Shaping a minibinder against a MarR family regulator

The starting design is a 63-residue, three-helix minibinder that lays its first helix against a MarR family transcriptional regulator from Pseudomonadota.

Target: MALEADLKDLGWEIWNRWREHGRRSGSMELTAAELDYLYALLSTPDGMRLTQLAALLRVSKASASTMVGKLEARGYLYRSACPEDGRAVLLHASDKARHIEKEEHDVYAETAAALRQGLDEQERRELERLLDKACKGLRRDD

Starting binder: SFIITLILQKVANDGLDQGLSEDEVKEKVREHGRQLIERLGADPAEVEFAVEMAFRYLEEIFN

Predicted structure:
Amino acid sequence: MALEADLKDLGWEIWNRWREHGRRSGSMELTAAELDYLYALLSTPDGMRLTQLAALLRVSKASASTMVGKLEARGYLYRSACPEDGRAVLLHASDKARHIEKEEHDVYAETAAALRQGLDEQERRELERLLDKACKGLRRDD
Amino acid sequence: SFIITLILQKVANDGLDQGLSEDEVKEKVREHGRQLIERLGADPAEVEFAVEMAFRYLEEIFN
């Protein structure tokens, strides 16, 4: 179907722009294991303890401690004192780690701009209207 | 999310660096995707998209 092929082409274009952004920002230097840690922290806005992080990733506390130290040294996470227990330490994704998510925003913005180049203003508005309507249909619960 | 796609891209590159076959690398990508869902609560639809992007990348390399 033409729509299915168009969706795959858009997905491919988005992914290629993402690769280029990651290359320029240095996020492509992170390993899969390092990114798993950051994903877990980015998904937990209140932070988490080292033991919780180790449990989620199914690694030893020692391995988690070593990796956390490396990521902290590179500026991807920071520590804070737990408000309820001053002896406990919480781990948080830093602004540098959150920038990886901003790369996603930039990729979508650039892709949207590229799509608009072939369309006049009326066509751009109609495309946006139809896509919004269709995407709302995808969010329905059954 | 974007990070899921980046993770699976890295898994694919690691497999290529190890000299694994296309099928072996694809299986590594799928297994890591399952771990993201199971362990980290990643959205299955986002993981499926990221797996497809990694597969398309691998197919270009092996063609």

That first helix meets the target's Trp15, Trp18, Leu35 and Tyr39. The second reaches target Asp36 and the stretch from Leu56 to Arg58, while the third rests on target Trp12. All structures and outcomes here come from computer prediction, not measurement. Each design makes one binder edit to the parent, meaning the best design so far.

Q: Leu6, in the first helix, packs against target Trp18 and Leu35. Any predicted binding penalty from methionine in place of Leu6?

A: None, and no bonus either, so the parent stays. Methionine keeps those contacts and reaches target Ser27 and Ile100, while binder Phe2 picks up target Val107. One flexible, greasy side chain seems to serve as well as the other.

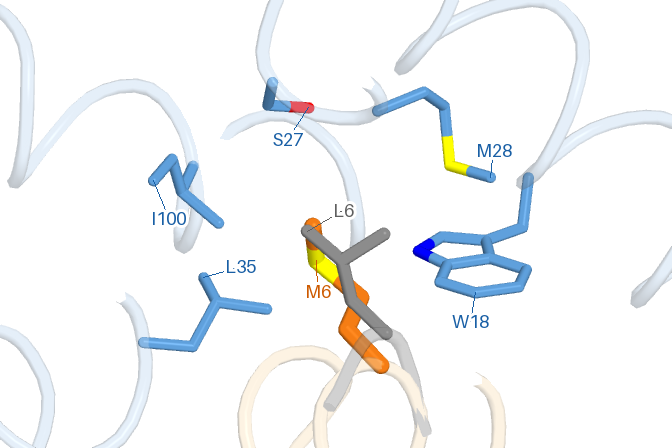
Methionine (orange, new) in place of Leu6 (gray, old), with target Trp18, Ser27, Met28, Leu35 and Ile100 in blue. These views use one predicted model apiece and draw its polar contacts as dashes; the text counts only contacts that most of the models share.

Q: Gln9, in the first helix, packs against target Trp15 and hydrogen-bonds to it. How would you rate methionine in place of Gln9?

A: Neutral for predicted binding, most likely, and the edit is dropped. The packing survives without the hydrogen bond, which suggests that bond is dispensable.

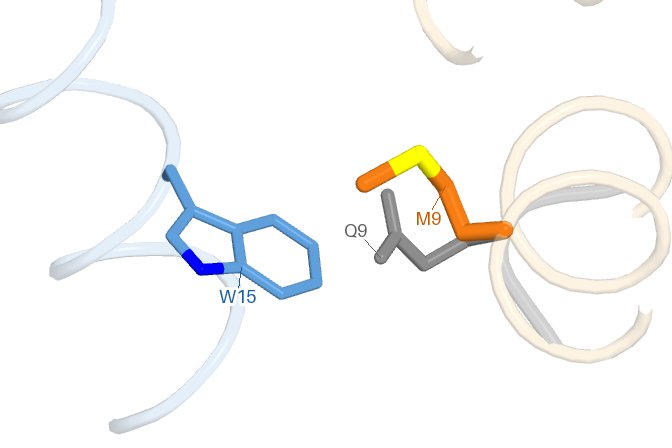
Methionine in place of Gln9 beside target Trp15, with the old binder laid onto the new pose.

Q: Ile4, in the first helix, leans on target Tyr39. Is phenylalanine in place of Ile4 worth synthesizing for tighter binding?

A: No, it is predicted to bind worse, so the parent stays. Phenylalanine still touches Tyr39. The ring may be too bulky here, though the contacts alone do not explain the loss.

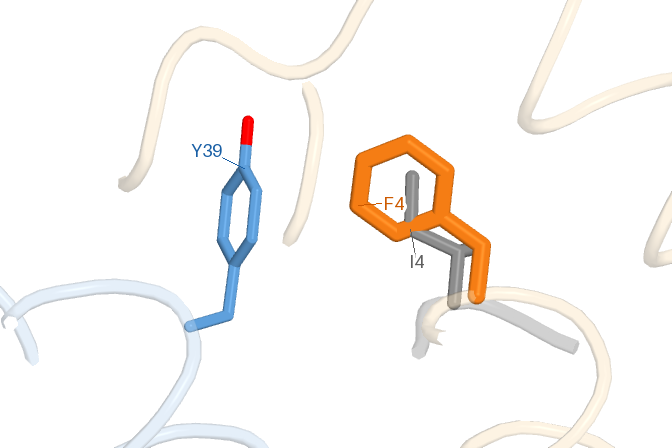
Phenylalanine in place of Ile4, beside target Tyr39.

Q: Arg39, in the binder's second helix, hydrogen-bonds to the backbone of target Leu57 and lies against the like-charged target Arg58. How does glutamine in place of Arg39 affect the bound state?

A: The modelled bound state is about as stable as before, and arginine stays. Glutamine still packs against Arg58 but loses both the repulsion and the hydrogen bond, changes that may cancel.

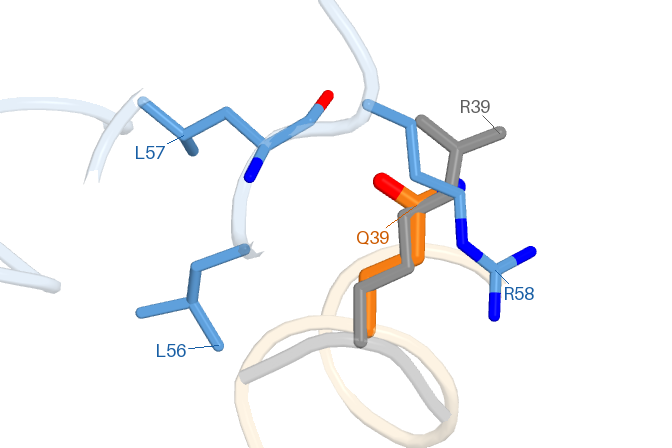
Glutamine in place of Arg39, near target Leu56, Leu57 and Arg58.

Q: Glu52, in the third helix, has no steady contact with the target. Any predicted penalty from aspartate in place of Glu52?

A: None, nor any gain, so the parent stands. Aspartate carries the same charge and also makes no lasting contact, presumably leaving the interface as it was.

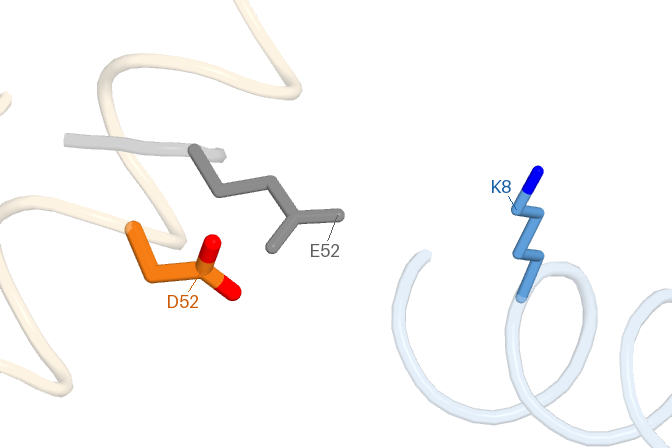
Aspartate in place of Glu52, with target Lys8.

Q: Ile4 still rests on target Tyr39. How would you rate alanine in place of Ile4?

A: Most likely neutral for computed binding, and isoleucine stays. Alanine only grazes Tyr39, but binder Ile7 now meets that ring, and binder Phe2 gains a backbone hydrogen bond to target Glu104. Position 4 appears to tolerate losing bulk better than gaining it.

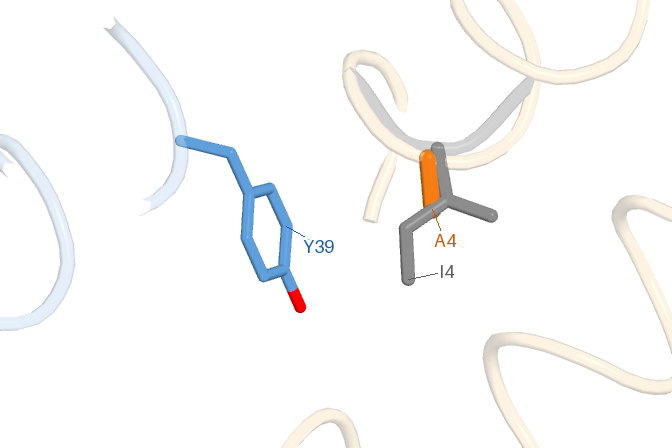
Alanine in place of Ile4, beside target Tyr39.

Q: Lys10, in the first helix, hydrogen-bonds to the backbone of target Met28 and packs against Met28, Thr31 and Ala32. Is glutamine in place of Lys10 worth making?

A: Yes, likely worth it: predicted binding improves, and this design becomes the parent. Glutamine hydrogen-bonds to the backbone of both target Met28 and Leu30 and packs against Ala32 and Leu35. Binder Leu6 also gains target Ser27, and binder Ile7 gains target Tyr39. An amide can both donate and accept hydrogen bonds, which probably suits the exposed backbone where this target helix gives way to a loop.

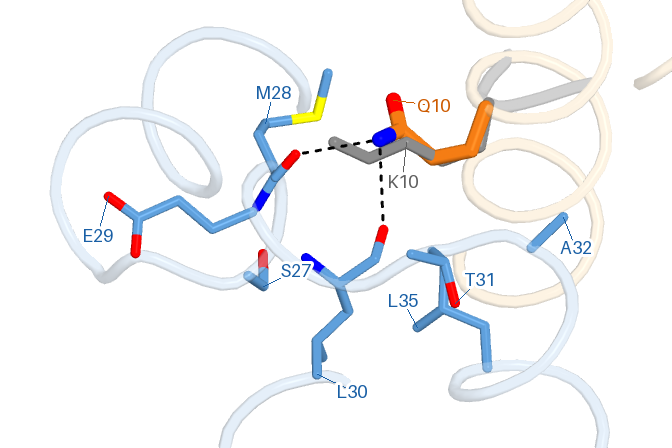
Glutamine in place of Lys10, with target Ser27 through Ala32 and Leu35.

Q: Ser1, at the binder's tip, only brushes target Glu104. What does lysine in place of Ser1 do to the bound state?

A: Its predicted stability hardly changes, and serine stays. Lysine skims target Tyr39, Glu101 and Glu104 without forming a salt bridge, perhaps because the chain end is too mobile.

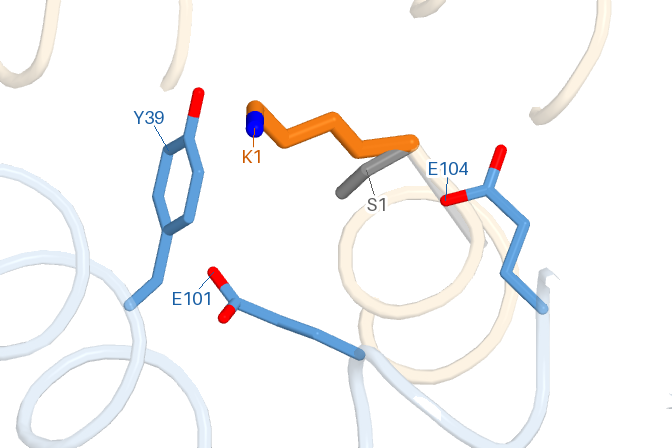
Lysine in place of Ser1, near target Tyr39, Glu101 and Glu104.

Q: Leu6 now packs against target Ser27, Met28 and Leu35. Any predicted penalty from asparagine in place of Leu6?

A: Yes, a large one, so leucine stays. Asparagine touches target Trp18 and Leu35 but loses Ser27 and Met28, while binder Gln10 picks up target Thr31. Burying an amide in greasy surroundings without a hydrogen-bond partner is probably costly, a problem methionine avoids.

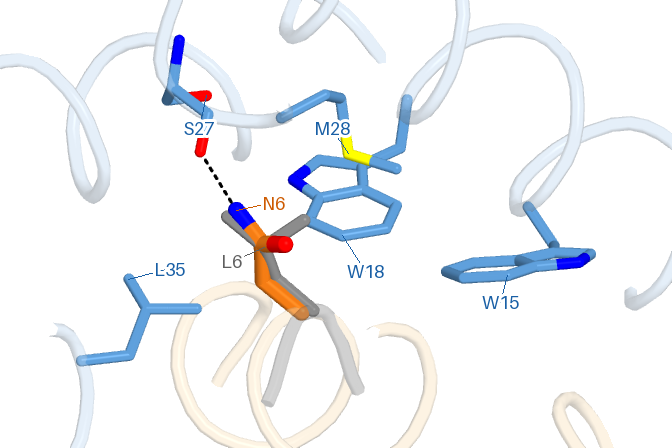
Asparagine in place of Leu6, among target Trp15, Trp18, Ser27, Met28 and Leu35.

Q: His32, in the second helix, touches and hydrogen-bonds to target Asp36. How would you rate lysine in place of His32?

A: Harmful to predicted binding, most likely, and the edit is dropped. Lysine does form a salt bridge with Asp36, and binder Gln10 gains packing against target Met28. The compact histidine ring may fit better than a long, flexible chain that must shed water to pair its charge.

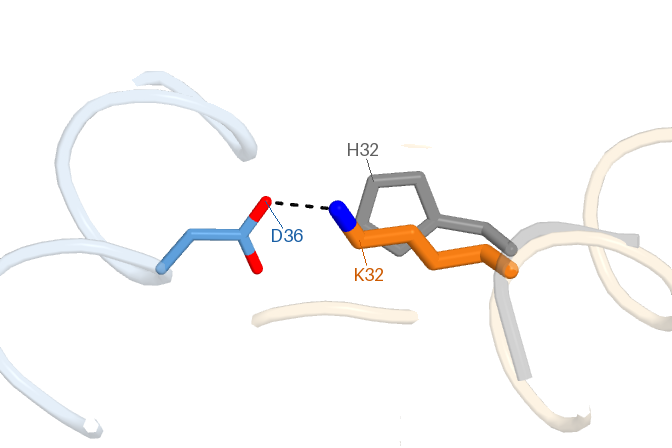
Lysine in place of His32, facing target Asp36.

Q: Thr5, in the first helix, has no steady target contact in the current parent. Is phenylalanine in place of Thr5 worth synthesizing?

A: Yes, it is expected to bind better, and it becomes the parent. The ring packs against target Trp15, Trp18 and Arg19. Binder Gln9 and Gln10 gain contact with target Met28, though binder Leu6 loses target Leu35. Phenylalanine likely covers an aromatic patch that threonine is too short to hold.

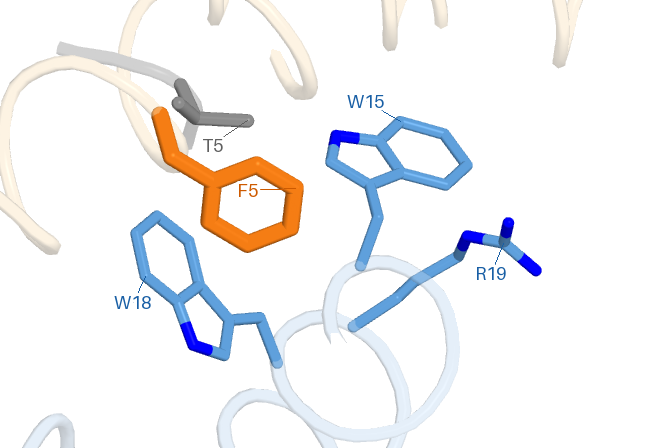
Phenylalanine in place of Thr5, with target Trp15, Trp18 and Arg19.

Q: Phe2, starting the first helix, packs against target Trp18, Ile100 and Glu103. How would you characterise the effect of tyrosine in place of Phe2?

A: The modelled bound state is essentially no more or less stable, and phenylalanine stays. Tyrosine keeps the packing, adds target Glu104 and hydrogen-bonds to the backbone of target Trp18 and Gly22. Those bonds may merely repay the cost of taking the hydroxyl out of water.

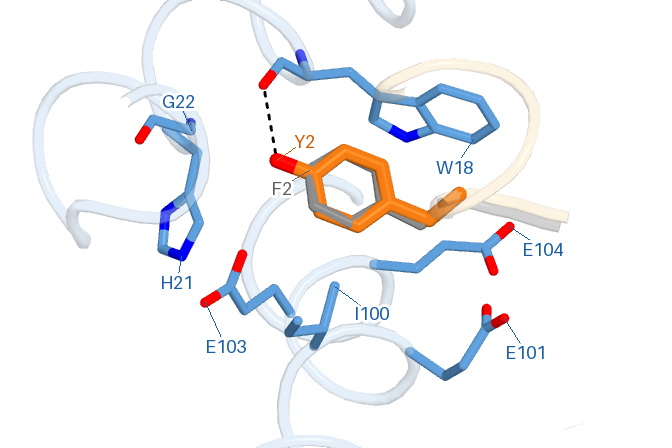
Tyrosine in place of Phe2, with target Trp18, Gly22, Ile100, Glu103 and Glu104 among the residues drawn.

Q: Ala42, in the loop after the second helix, touches target Tyr39. Any predicted penalty from threonine in place of Ala42?

A: Yes, a penalty, so alanine stays. Threonine packs against and hydrogen-bonds to Tyr39. Binder Leu36 also gains that tyrosine and binder Leu40 gains target Ala40, but binder Phe5 loses target Arg19. The branched side chain may nudge the binder out of its preferred seat.

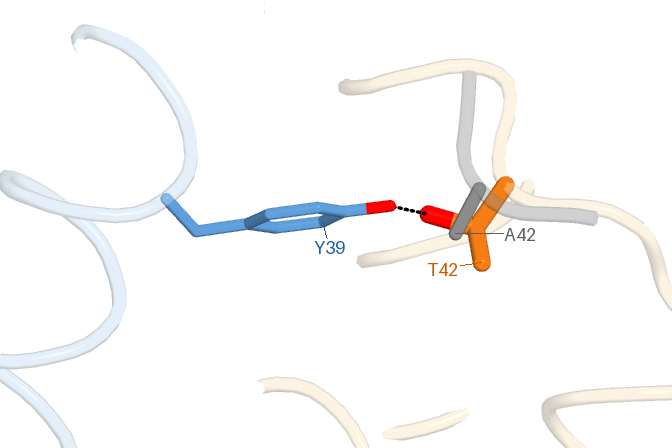
Threonine in place of Ala42, beside target Tyr39.

Q: With Phe5 present, Leu6 packs against target Ser27 and Met28. How would you rate asparagine in place of Leu6 in this parent?

A: Most likely very harmful to predicted binding, and the parent stands. Asparagine touches only target Trp18, and binder Phe5 slips off target Arg19. The neighbouring ring does not appear to ease the need for a nonpolar residue here.

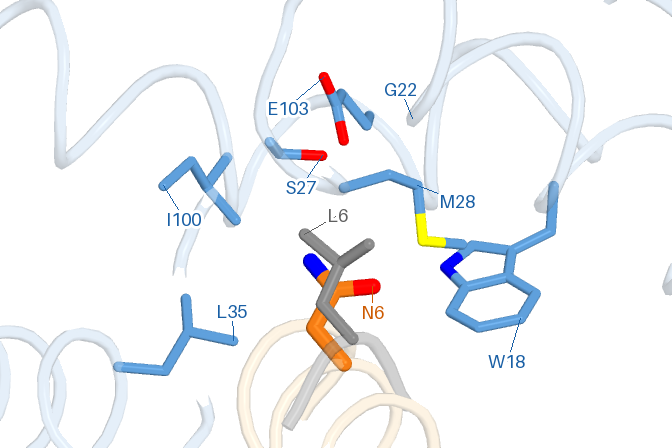
Asparagine in place of Leu6, with target Trp18, Ser27, Met28 and Leu35 among the residues drawn.

Q: Ile3, in the first helix, packs against target Leu35, Leu38, Tyr39 and Ile100. Is leucine in place of Ile3 worth making?

A: Probably not; predicted binding looks unchanged, and isoleucine stays. Leucine keeps only Tyr39 and Ile100, and binder Tyr57 loses target Trp15. However, binder Leu6 regains target Leu35 and binder Gln9 hydrogen-bonds to target Trp15 and Arg19, which may balance the losses.

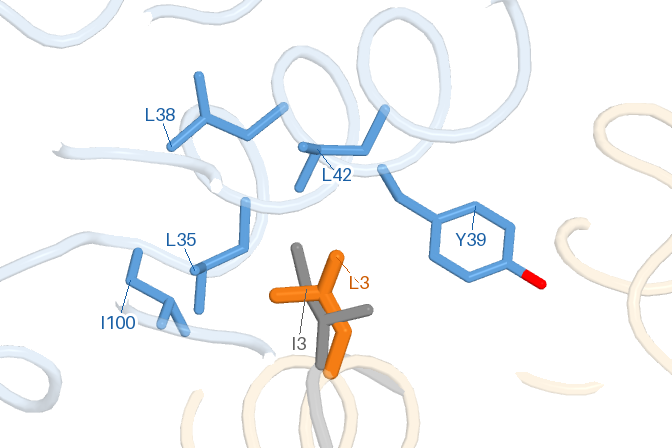
Leucine in place of Ile3, among target Leu35, Leu38, Tyr39, Leu42 and Ile100.

Q: Met53, in the third helix, packs against target Trp15. How does asparagine in place of Met53 affect the bound state?

A: The bound state is predicted to be stabilised, and this design becomes the parent. Asparagine keeps Trp15 and hydrogen-bonds to target Arg19. Binder Phe49 and Glu52 now reach Trp15, and binder Leu6 trades target Met28 for Leu35, while binder Gln9 loses Trp15 and Met28. The shorter side chain may let the third helix settle closer while giving the arginine a polar partner.

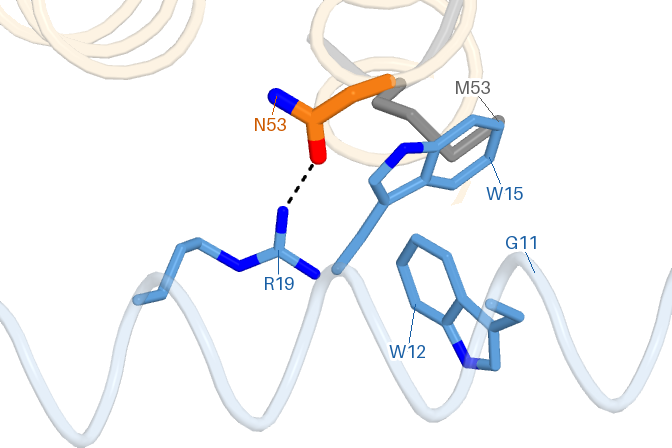
Asparagine in place of Met53, with target Gly11, Trp12, Trp15 and Arg19.

Q: Val51, in the third helix, makes no lasting target contact. Any predicted penalty from serine in place of Val51?

A: None, and no bonus, so valine stays. Serine makes no steady contact either, and the position is probably too far from the target to matter.

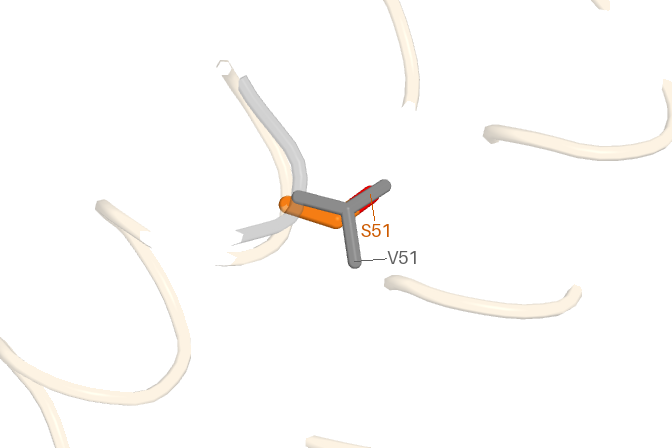
Serine in place of Val51, with no target residue close enough to draw.

Q: Ile7, in the first helix, packs against target Leu35, Asp36 and Tyr39. How would you rate methionine in place of Ile7?

A: Severely harmful to predicted binding, most likely, so isoleucine stays. Methionine touches the same residues and binder Leu6 gains target Met28, so the contacts do not explain the drop. Isoleucine's stiffer, branched shape may simply fit better.

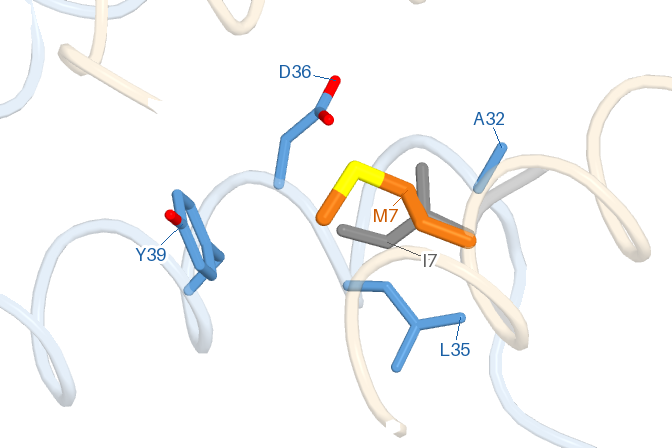
Methionine in place of Ile7, with target Ala32, Leu35, Asp36 and Tyr39.

The best design overall carries glutamine in place of Lys10, phenylalanine in place of Thr5 and asparagine in place of Met53. It is predicted to bind far better than the start, with a confidently modelled interface.

Final binder: SFIIFLILQQVANDGLDQGLSEDEVKEKVREHGRQLIERLGADPAEVEFAVENAFRYLEEIFN

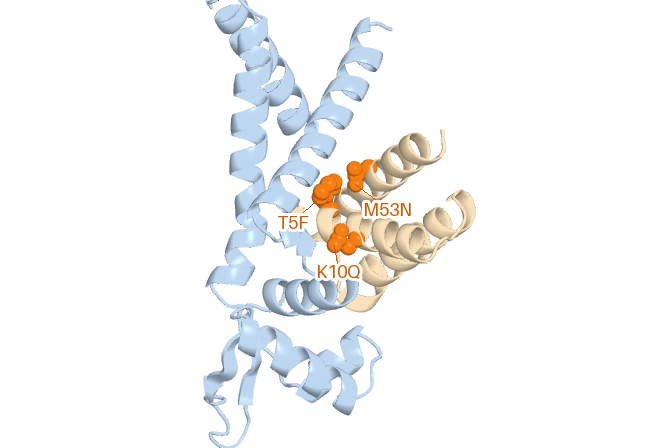
The final complex, with the target pale blue, the binder pale orange and the side chains that differ from the start as orange spheres.

Against this target, the predictions favor a nonpolar face on the binder's first helix. That means aromatic rings at positions 2 and 5 beside target Trp18, isoleucine or leucine at 3, leucine or methionine at 6, and isoleucine at 7 against target Leu35 and Tyr39. Around that core they favor compact polar side chains with a partner: Gln10 for the backbone of target Met28 and Leu30, His32 for target Asp36, and Asn53 for target Arg19. Binder Leu40 and Ala42 flank target Tyr39, while the third helix covers target Trp12 and Trp15.

The predictions count most strongly against asparagine at binder position 6 and methionine at 7, and also against phenylalanine at 4, lysine at 32 and threonine at 42. An added hydrogen bond or salt bridge is not enough by itself; the modelled gains seem to come when the side chain also fits the space.